The target is a 5' nucleotidase from a viral metagenome, possibly a single domain of the full protein. The site considered here spans helices, strands and loops, combining a largely hydrophobic stretch near the N-terminus with a mix of charged, polar and nonpolar residues further along the chain.

Target sequence: MLVEVLPEMTIVMPKIDDLFSKDKWLKRICIDIDGCLCEYNFPKIVRDFFGVDLSAQAIFAYDLADVLGVAPSLINTMFKEQVYGKPNFVEGAIATLKEWESNGYELVIYSNRVKYMGYKGLARWLVDWQIPFSGIDEGQSEYDVHIDDSPSKLMATDSKLKLLFRQPWNTRCVNITGKLRRVRSWEEIRDVCSLLDA

The binder is a 121-residue nanobody (VHH) that starts as: EVQLLESGGGLVQPGGSLRLSCAASGFRVFGFHISWVRQAPGKGPEWVSGIENVDGTKYYADSVKGRFTISRDNSKNTLYLQMNSLRAEDTAVYYCARLRRVGSRARLYYRGQGTLVTVSS

Backbone model:
């Protein structure tokens, strides 16, 4: 939070350095939440909530409400009960974001959660779970790195390096043009990103 | 590319009003904490007002509270600063900025070129 969120922020104003942030050395990182920062056993969640066995591939390949024959509001209820309130953070993910924030990286969240929670709800969730972020966006900027579990989202952004976080639903992504690397862990993400000269 | 374009500055008499605009491109104003910062001649930058992305809470420096109003228009991707009851000490170049907190300080992460406000009789 660039301006202190405390109830008394009118008492303490931050001093502002005269640095201009068009620095070429600043990395801009576009980051997905689900399947990158957080992981879930979606087949188990769907089975527990709806009593239906679907593979992870099926859950992500099709409109889940249509496949299950249920109202979209029931899918939203499942997410609220089993996903939003029960984050299962991938090992090293939050620690990496904290380190990147301290190093001056711009951390932009690009997540479908904004469609369900809105900007305000997602921002509150990120703060509540102490996830560092610079902003929430729609993938419309230029980025140095985009980290996502969705090949289609990776291909849709203007990013120099596209990191596909390996998940069961993206093992068959073979039509990749030049800029995409598969990563299996946040340790591997850190290694790849440390080699970049932005 | 992230761009911020300030406008609406000018010469105004004490007690007058101005409305500053900041047209943003390359990002959604609703997704980021955005502030107005000003710099008077020969002085360092001073934070004026901000609107945070978490819950849209508006914040004001004590020197402008009650006189200035920050707002944003999501459809135009634009931030505004309504300045009323202007005083000579409000004379400054005004910047729209995305700030990043570094310890007890804030850095101008992105800012525009600024718009000059001169309050003079």
């Amino acid at each position: 939070m660039l301006v202190e969120v405390l109830p008394e922020m009118t008492i303490v104003m931050p001093k502002i350095d005269d640095l201009f942030s068009k620095d070429k050395w600043l990395k801009r990182i576009c980051i997905d939440i689900d399947g990158c920062l957080c992981e879930y056993n979606f087949p188990k969640i769907v089975r527990d909530f709806f009593g239906v066995d679907l593979s992870a591939q099926a859950i992500f390949a099709y409109d889940l409400a249509d496949v299950l024959g249920v109202a979209p509001s029931l899918i939203n209820t499942m997410f609220k009960e089993q996903v939003y309130g029960k984050p299962n953070f991938v090992e090293g993910a939050i620690a990496t974001l904290k380190e990147w924030e301290s190093n001056g990286y711009e951390l932009v969240i690009y997540s479908n959660r904004v469609k369900y929670m809105g900007y305000k709800g997602l921002a509150r969730w990120l703060v509540d779970w102490q996830i560092p972020f610079s902003g929430i966006d729609e993938g419309q900027s230029e980025y140095d790195v985009h980290i996502d579990d969705s090949p289609s989202k990776l291909m849709a952004t203007d990013s120099k390096l596209k990191l596909l976080f390996r998940q069961p639903w993206n093992t068959r992504c073979v039509n990749i043009t030049g800029k995409l690397r598969r990563v299996r862990s946040w340790e591997e993400i850190r290694d790849v990103c440390s080699l970049l000269d932005a | 590319e992230v761009q911020l374009l300030e406008s609406g500055g000018g010469l105004v008499q004490p007690g007058g009003s101005l409305r500053l605009s900041c047209a943003a491109s390359g990002f959604r104003v609703f997704g980021f904490h955005i502030s107005w910062v000003r710099q008077a001649p020969g002085k360092g930058p001073e934070w004026v007002s901000g609107i945070e992305n978490v819950d849209g809470t508006k914040y004001y420096a004590d020197s402008v509270k009650g006189r200035f109003t920050i707002s944003r228009d999501n459809s135009k991707n634009t931030l505004y600063l309504q300045m009323n009851s202007l005083r000579a000490e409000d004379t400054a170049v005004y910047y729209c900025a995305r700030l990043r907190r570094v310890g007890s300080r804030a850095r101008l992460y992105y800012r525009g070129q600024g718009t000059l406000v001169t309050v003079s009789s």

Numbering runs sequentially along each chain and follows no antibody scheme. Every structure and outcome here comes from prediction, with no affinity measured. Each trial is made on, and compared with, the best design so far, called the parent.

## Trial 1: Tyr59Arg + Arg107Tyr

The binder gains a positive charge in CDR2 and trades one for an aromatic ring in CDR3. The starting design has no reliable placement on the target, so neither old residue has assignable contacts. The predicted effect is negative. The variant is not placed reliably either, leaving no structural explanation.

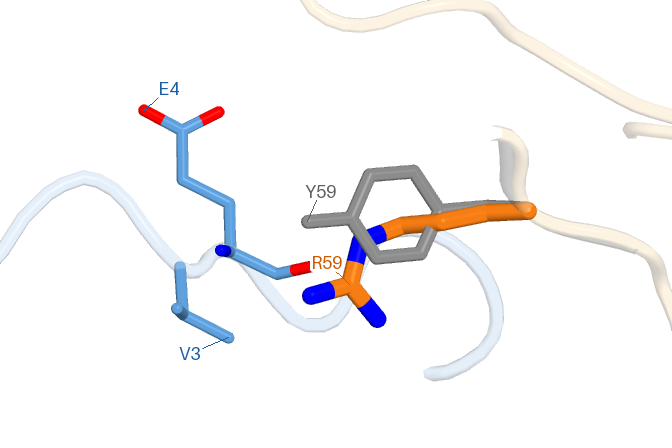
Tyr59Arg near target Val3 and Glu4, with the old binder laid onto the new pose; the old side chain is gray, the new one orange and target residues blue. Only one of the repeated predictions is pictured each time, with dashes for its possible hydrogen bonds; the text counts only contacts that most of the models share.

## Trial 2: Arg28Ser + Asp55Leu + Ser104Trp + Arg107Met

These substitutions remove three charges across the CDRs and add hydrophobic bulk, again at positions without known partners. The variant underperforms in silico. Its binding mode remains uncertain, so this extra nonpolar surface is apparently not enough to anchor it.

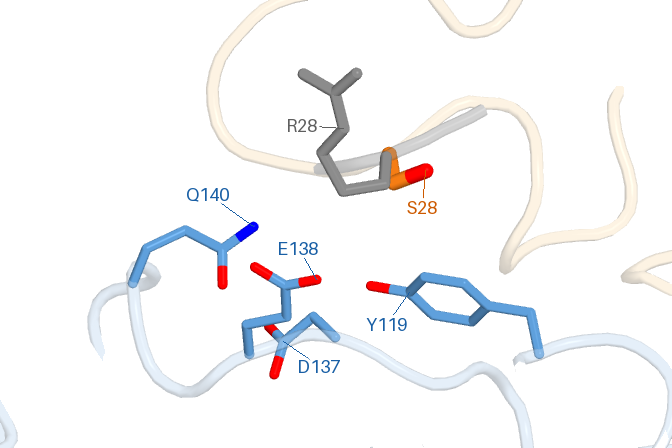
Arg28Ser with target Tyr119, Asp137, Glu138 and Gln140.

## Trial 3: Val54Ala

Val54 in CDR2, whose contacts are undefined, loses two methyl groups. This is expected to hurt. With neither structure trustworthy, the reason is unclear, and the starting design remains the parent.

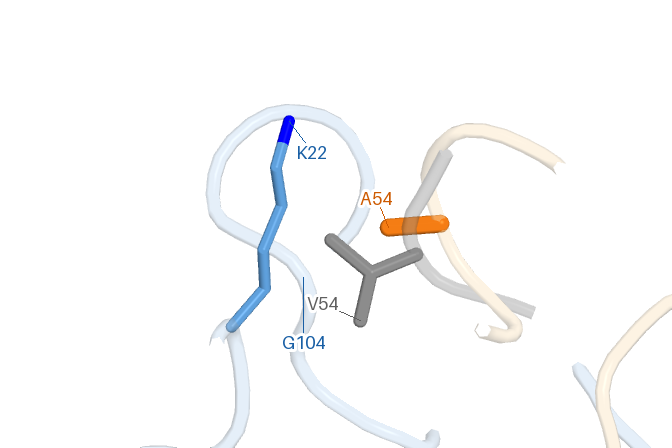
Val54Ala near target Lys22 and Gly104, with the old binder laid onto the new pose.

## Trial 4: Phe27Asn + Tyr59Phe

A CDR1 ring becomes a small amide, and Tyr59 loses its hydroxyl; neither has an established partner. The variant is expected to be a weaker binder. It still finds no definite orientation, and the two effects cannot be separated.

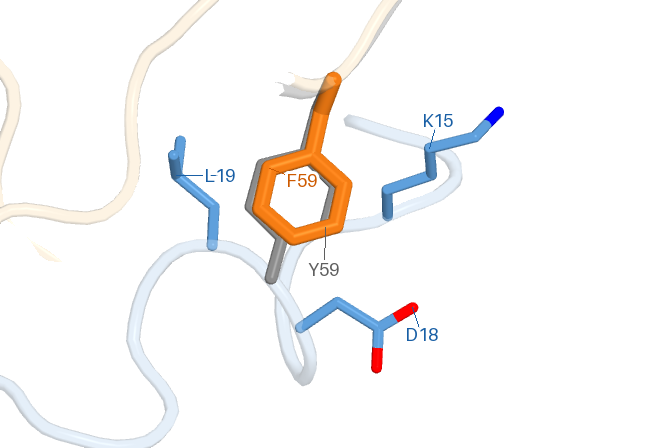
Tyr59Phe near target Lys15, Asp18 and Leu19, with the old binder laid onto the new pose.

## Trial 5: His33Asn + Arg107Tyr

His33 in CDR1 becomes a smaller polar residue, alongside the CDR3 tyrosine from trial 1. The old contacts are unknown. The pair is predicted to stabilize the complex and becomes the parent.

The nanobody now has a credible placement, yet neither new residue touches the target consistently. An indirect effect on loop shape is plausible, although neither substitution can be credited alone.

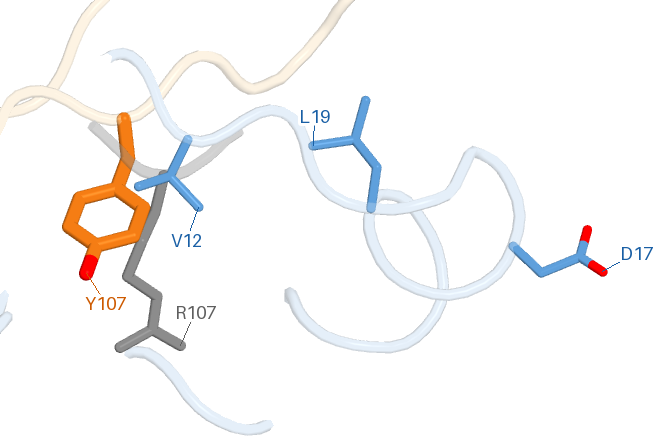
Arg107Tyr with target Val12, Asp17 and Leu19.

## Trial 6: Glu52Asp + Asn53Ala

Two CDR2 neighbors are shortened. Glu52 has no lasting target contact, while Asn53 brushes target Tyr119, Lys120, Ala123 and Phe133 through Gly135. The predicted effect is negative. The placement becomes uncertain again, perhaps because one or both original side chains support the loop's conformation.

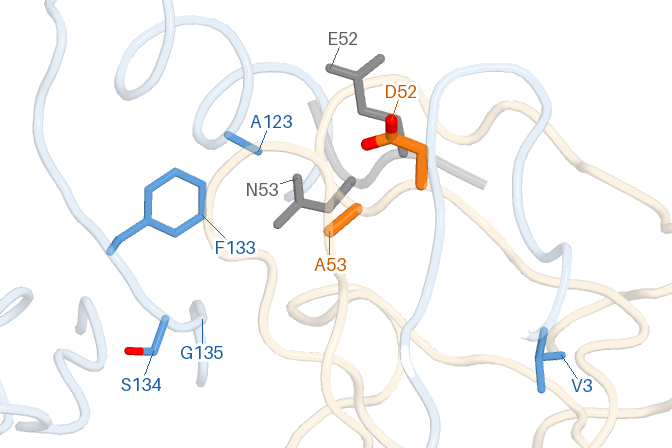
Glu52Asp + Asn53Ala with target Val3, Ala123 and Phe133 through Gly135.

## Trial 7: Phe32Leu + Val54Glu + Arg101Phe + Val102Gln

Binder Phe32 rests against target Val108, Ser134, Gly135 and Asp137, and binder Val54 against the target's helical Ala123, Arg124 and Val127. Both CDR3 residues graze target Glu101, with Val102 also near target Ser102. The set is predicted to destabilize the complex severely.

No dependable binding mode survives. Losing the ring and putting a carboxylate against alanine and valine are both reasonable suspects, but neither is tested alone.

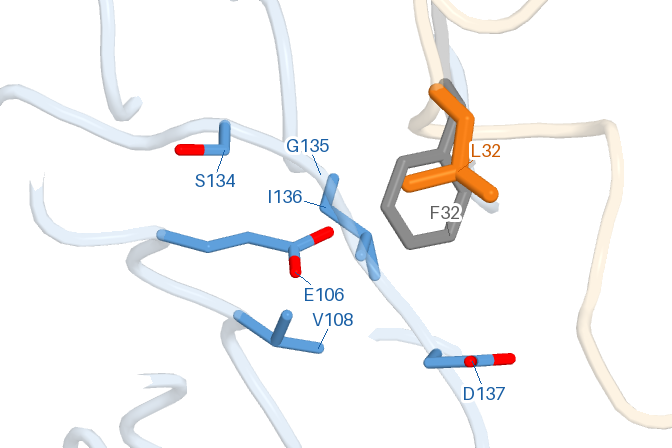
Phe32Leu among target Val108, Ser134, Gly135 and Asp137, with the variant laid onto the earlier design's pose.

## Trial 8: Phe30Ile + Gly103Ser + Arg105Leu + Tyr109Gly

In CDR1, Phe30 lies against target Tyr119. In CDR3, Tyr109 leans on target Glu106, while Gly103 and Arg105 have no regular partners. The variant outperforms the parent in silico, and all four substitutions carry forward.

Ile30 keeps the Tyr119 contact, so a ring seems unnecessary there. Ser103 and Leu105 lightly touch target Ser102 and Met9, respectively, and Gly109 makes no stable contact. The binder also shifts, losing its Arg28 salt bridge to target Glu138 and its Arg100 packing and hydrogen bond with target Gly104. These contacts do not readily explain the gain.

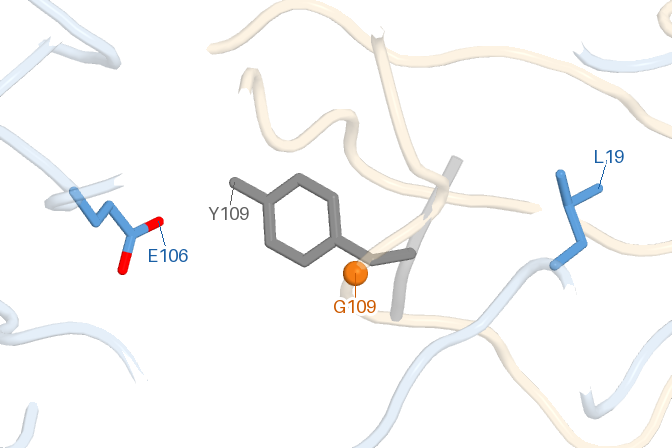
Tyr109Gly with target Leu19 and Glu106.

## Trial 9: Asn53Pro

Binder Asn53 sits at the edge of contact with target Ala123 and Phe133 through Gly135. Proline here is expected to hurt badly. The complex is no longer well defined. Proline restricts the backbone and removes both its NH and the side-chain amide, so CDR2 may lose a necessary shape or polar interaction.

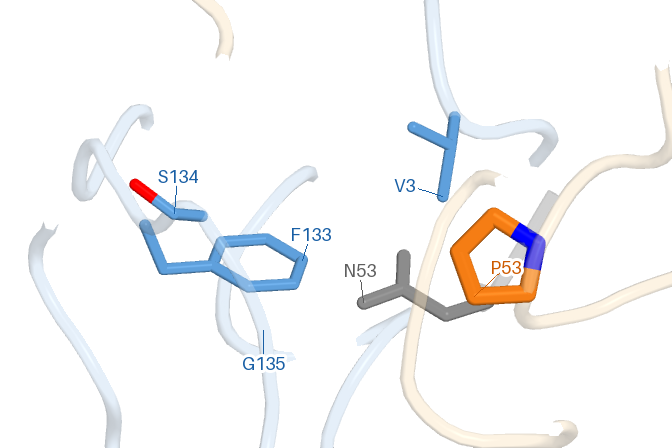
Asn53Pro with target Val3, Phe133, Ser134 and Gly135.

## Trial 10: Arg28Lys + Ala97Ser

Binder Arg28 lies along target Tyr119 and hydrogen-bonds through its backbone to target Asp137. Ala97, at the base of CDR3, has no persistent target contact. The result is expected to be a weaker binder.

Lys28 still meets Tyr119, but the nanobody moves, the hydrogen bond disappears, and binder Tyr110 reaches the target's own Arg28. Keeping the charge may not be enough to replace arginine, though Ser97 could also be responsible.

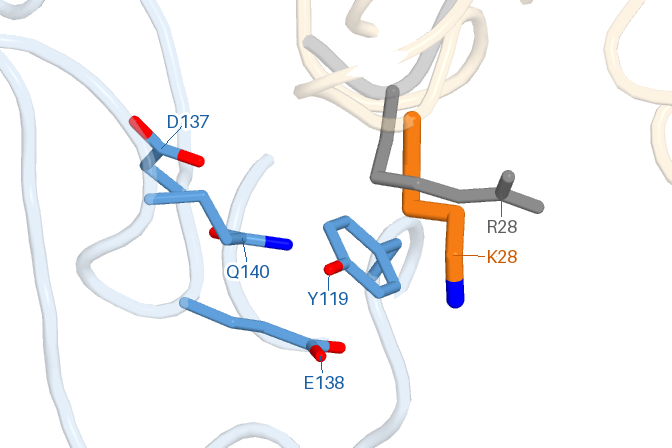
Binder Arg28Lys with target Tyr119, Asp137, Glu138 and Gln140.

## Trial 11: Tyr59Trp + Arg100Phe

Binder Tyr59 contacts target Val3, and Arg100 in CDR3 contacts target Trp25 and Leu26. The predicted effect is strongly negative. The variant cannot be placed with confidence. Even beside hydrophobic partners, a larger or more rigid side chain may simply not fit.

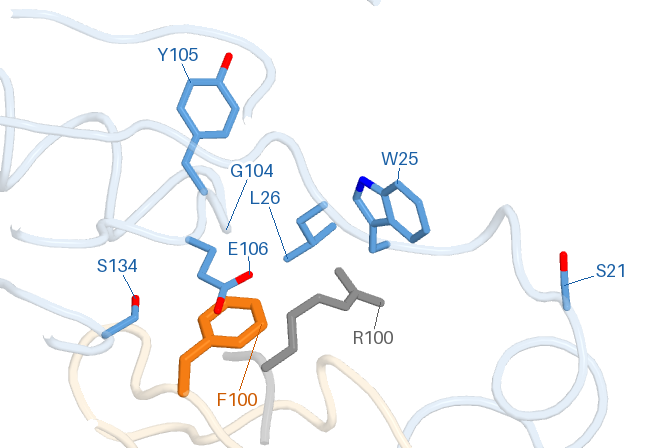
Arg100Phe with target Trp25, Leu26, Gly104 and Glu106.

## Trial 12: Ser35Asp + Leu105Tyr + Tyr107Asp + Gly109Asp

Three aspartates and a tyrosine enter CDR1 and CDR3. Of the old residues, only Leu105 registers a contact, a faint one with target Met9. The combination underperforms in silico.

Asp109 packs against and hydrogen-bonds to target Trp25, but also sits near target Glu106; the other three hold no contacts. As the binder repositions, its Pro45 moves from target Met13 to Asp17. Repulsion from Glu106 may help outweigh the new hydrogen bond.

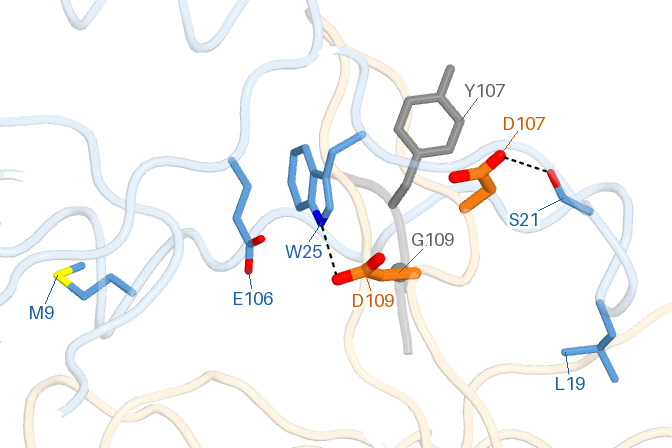
Tyr107Asp + Gly109Asp with target Met9, Leu19, Ser21, Trp25 and Glu106.

## Trial 13: Gly31Tyr + Leu105Trp

Gly31 in CDR1 forms a backbone-to-backbone hydrogen bond with target Ile136, while binder Leu105 skims target Met9. The two aromatics are predicted to destabilize the complex greatly. No reliable arrangement remains. Closely paired backbones may leave no room for tyrosine, although the tryptophan confounds that reading.

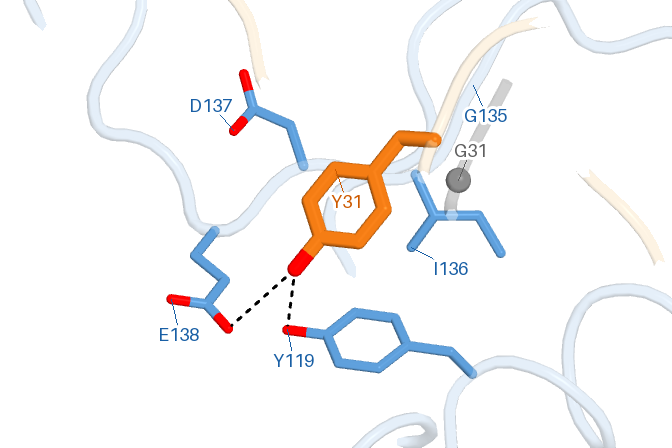
Gly31Tyr with target Tyr119 and Gly135 through Glu138.

## Trial 14: Ala106Phe

Ala106 in CDR3, in marginal contact with target Met9, gains a phenyl ring. This is expected to help, and the variant becomes the parent. Phe106 has no consistent target partner, so direct packing does not explain the benefit; it might instead influence how CDR3 folds.

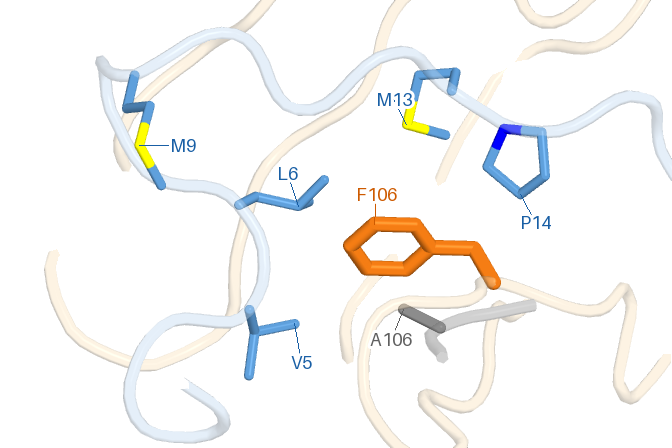
Ala106Phe with target Val5, Leu6, Met9, Met13 and Pro14.

## Trial 15: Gly26Asn + Tyr107Ser

The backbone of Gly26 in CDR1 hydrogen-bonds to target Ser141, and binder Tyr107 just reaches target Lys22. The variant is expected to be a stronger binder, and both substitutions are kept. Asn26 preserves the backbone bond, while Ser107 has no lasting contact. No new interaction accounts for the improvement, which could come from either position.

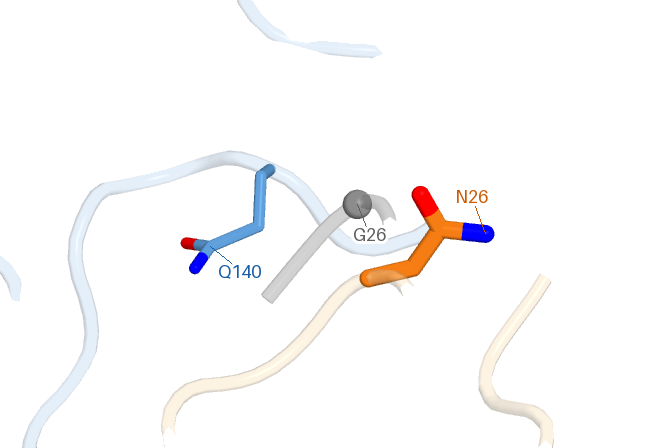
Gly26Asn beside target Gln140.

## Trial 16: Asn26Gly + Ile30Glu + Glu52Asp + Asn53Pro

In the parent, Asn26 bonds to target Ser141, Ile30 rests on target Tyr119, and Glu52 has no steady partner. Asn53 now hydrogen-bonds to the backbone of target Ser134. The variant underperforms by a wide margin in silico.

Both hydrogen bonds vanish as the binder shifts. Gly26 only grazes target Asp137, Gln140 and Ser141, Pro53 grazes target Lys120 and Ala123, and Glu30 stays on Tyr119. Binder Arg100 and Tyr110 gain contacts with target Trp25, and Arg100 bonds to target Gly104, without compensating. Given trial 9, proline is a likely contributor.

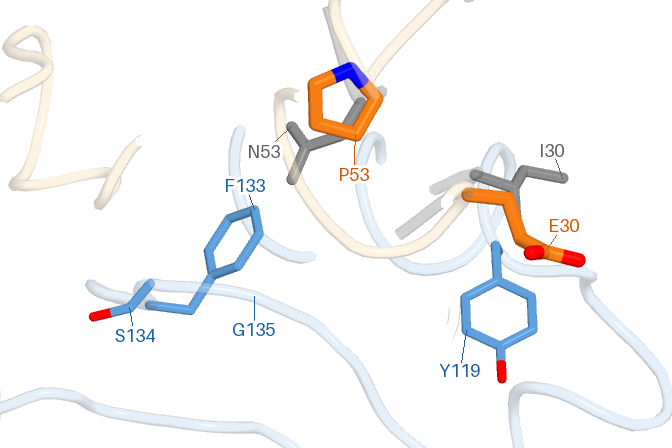
Ile30Glu + Asn53Pro with target Tyr119, Phe133, Ser134 and Gly135.

## Trial 17: Asn26Thr

Binder Asn26, whose backbone bonds to target Ser141, becomes a beta-branched residue. The predicted effect is negative. Thr26 retains that bond, so the contacts offer no explanation. Glycine and asparagine both tolerate backbone angles that threonine disfavors, which might matter here.

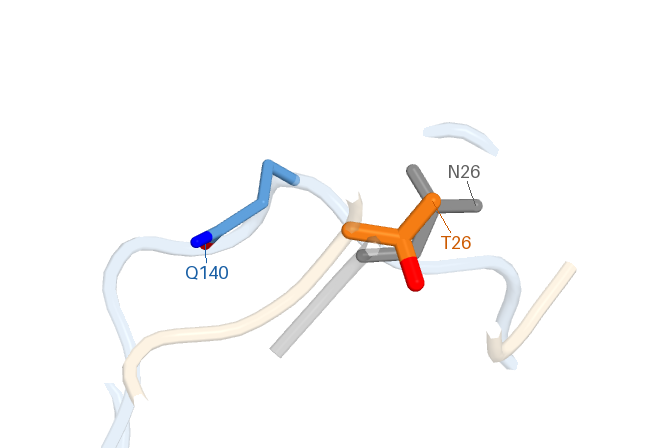
Asn26Thr beside target Gln140.

## Trial 18: Gly31Asn

Binder Gly31, paired with the backbone of target Ile136, is now substituted alone. The variant is expected to be a much weaker binder. As in trial 13, the binding mode becomes uncertain, suggesting that even a modest side chain obstructs this close approach.

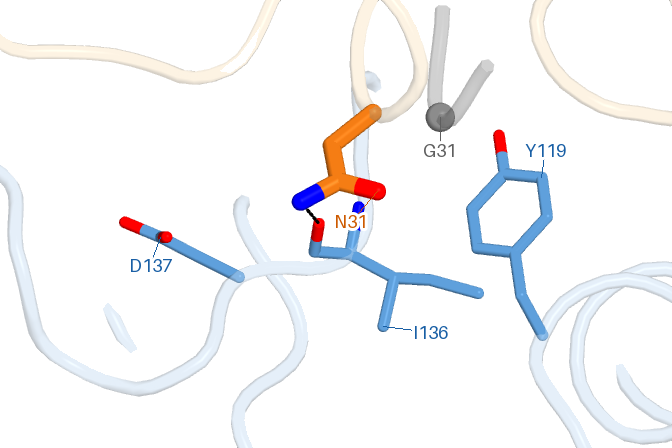
Gly31Asn with target Tyr119, Ile136 and Asp137.

## The resulting design

The best design is the one from trial 15: EVQLLESGGGLVQPGGSLRLSCAASNFRVIGFNISWVRQAPGKGPEWVSGIENVDGTKYYADSVKGRFTISRDNSKNTLYLQMNSLRAEDTAVYYCARLRRVSSLFSLGYRGQGTLVTVSS

Relative to the start, it carries Gly26Asn + Phe30Ile + His33Asn + Gly103Ser + Arg105Leu + Ala106Phe + Arg107Ser + Tyr109Gly. It far outperforms the starting design in silico, and its interface is predicted with confidence.

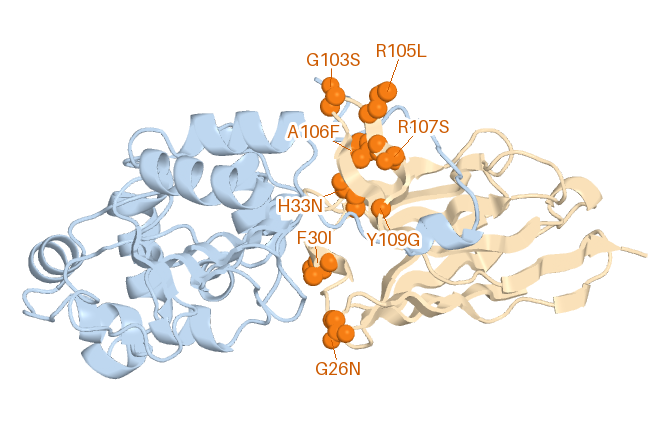
The final complex, with the target pale blue, the binder pale orange and side chains that differ from the start as orange spheres.

The predictions favor a CDR1 that lies close along the target's Ser134 to Ser141 loop, with backbone hydrogen bonds from binder positions 26, 28 and 31 to Ser141, Asp137 and Ile136, respectively. Glycine is preferred at 31, and asparagine over threonine at 26. Binder Arg28 and a hydrophobic residue at 30 cover target Tyr119, while the Phe32 ring sits against target Val108 and the loop.

In CDR2, the favored model uses an amide at 53 for the target's Ser134 backbone, a compact hydrophobe at 54 for its helix, an acid at 55 for its Arg124, and tyrosine at 59 for its Leu6. Target Glu106 takes a salt bridge from binder Arg98 and a hydrogen bond from Tyr110. Near the target's N-terminus, Met9 meets binder Trp47, Met13 meets binder Pro45 and Leu108, and Ile16 and Phe20 meet binder Arg111. Most of these contacts are not tested individually.

The clearest things to avoid are proline at 53 and added bulk at 31. Combined substitutions also argue, less firmly, against acids at 54 or 109 and against larger or new aromatics at 59 and 100. The predicted gains come largely without new direct contacts at the substituted positions, so the predictions favor preserving this contact core while varying the loop residues around it.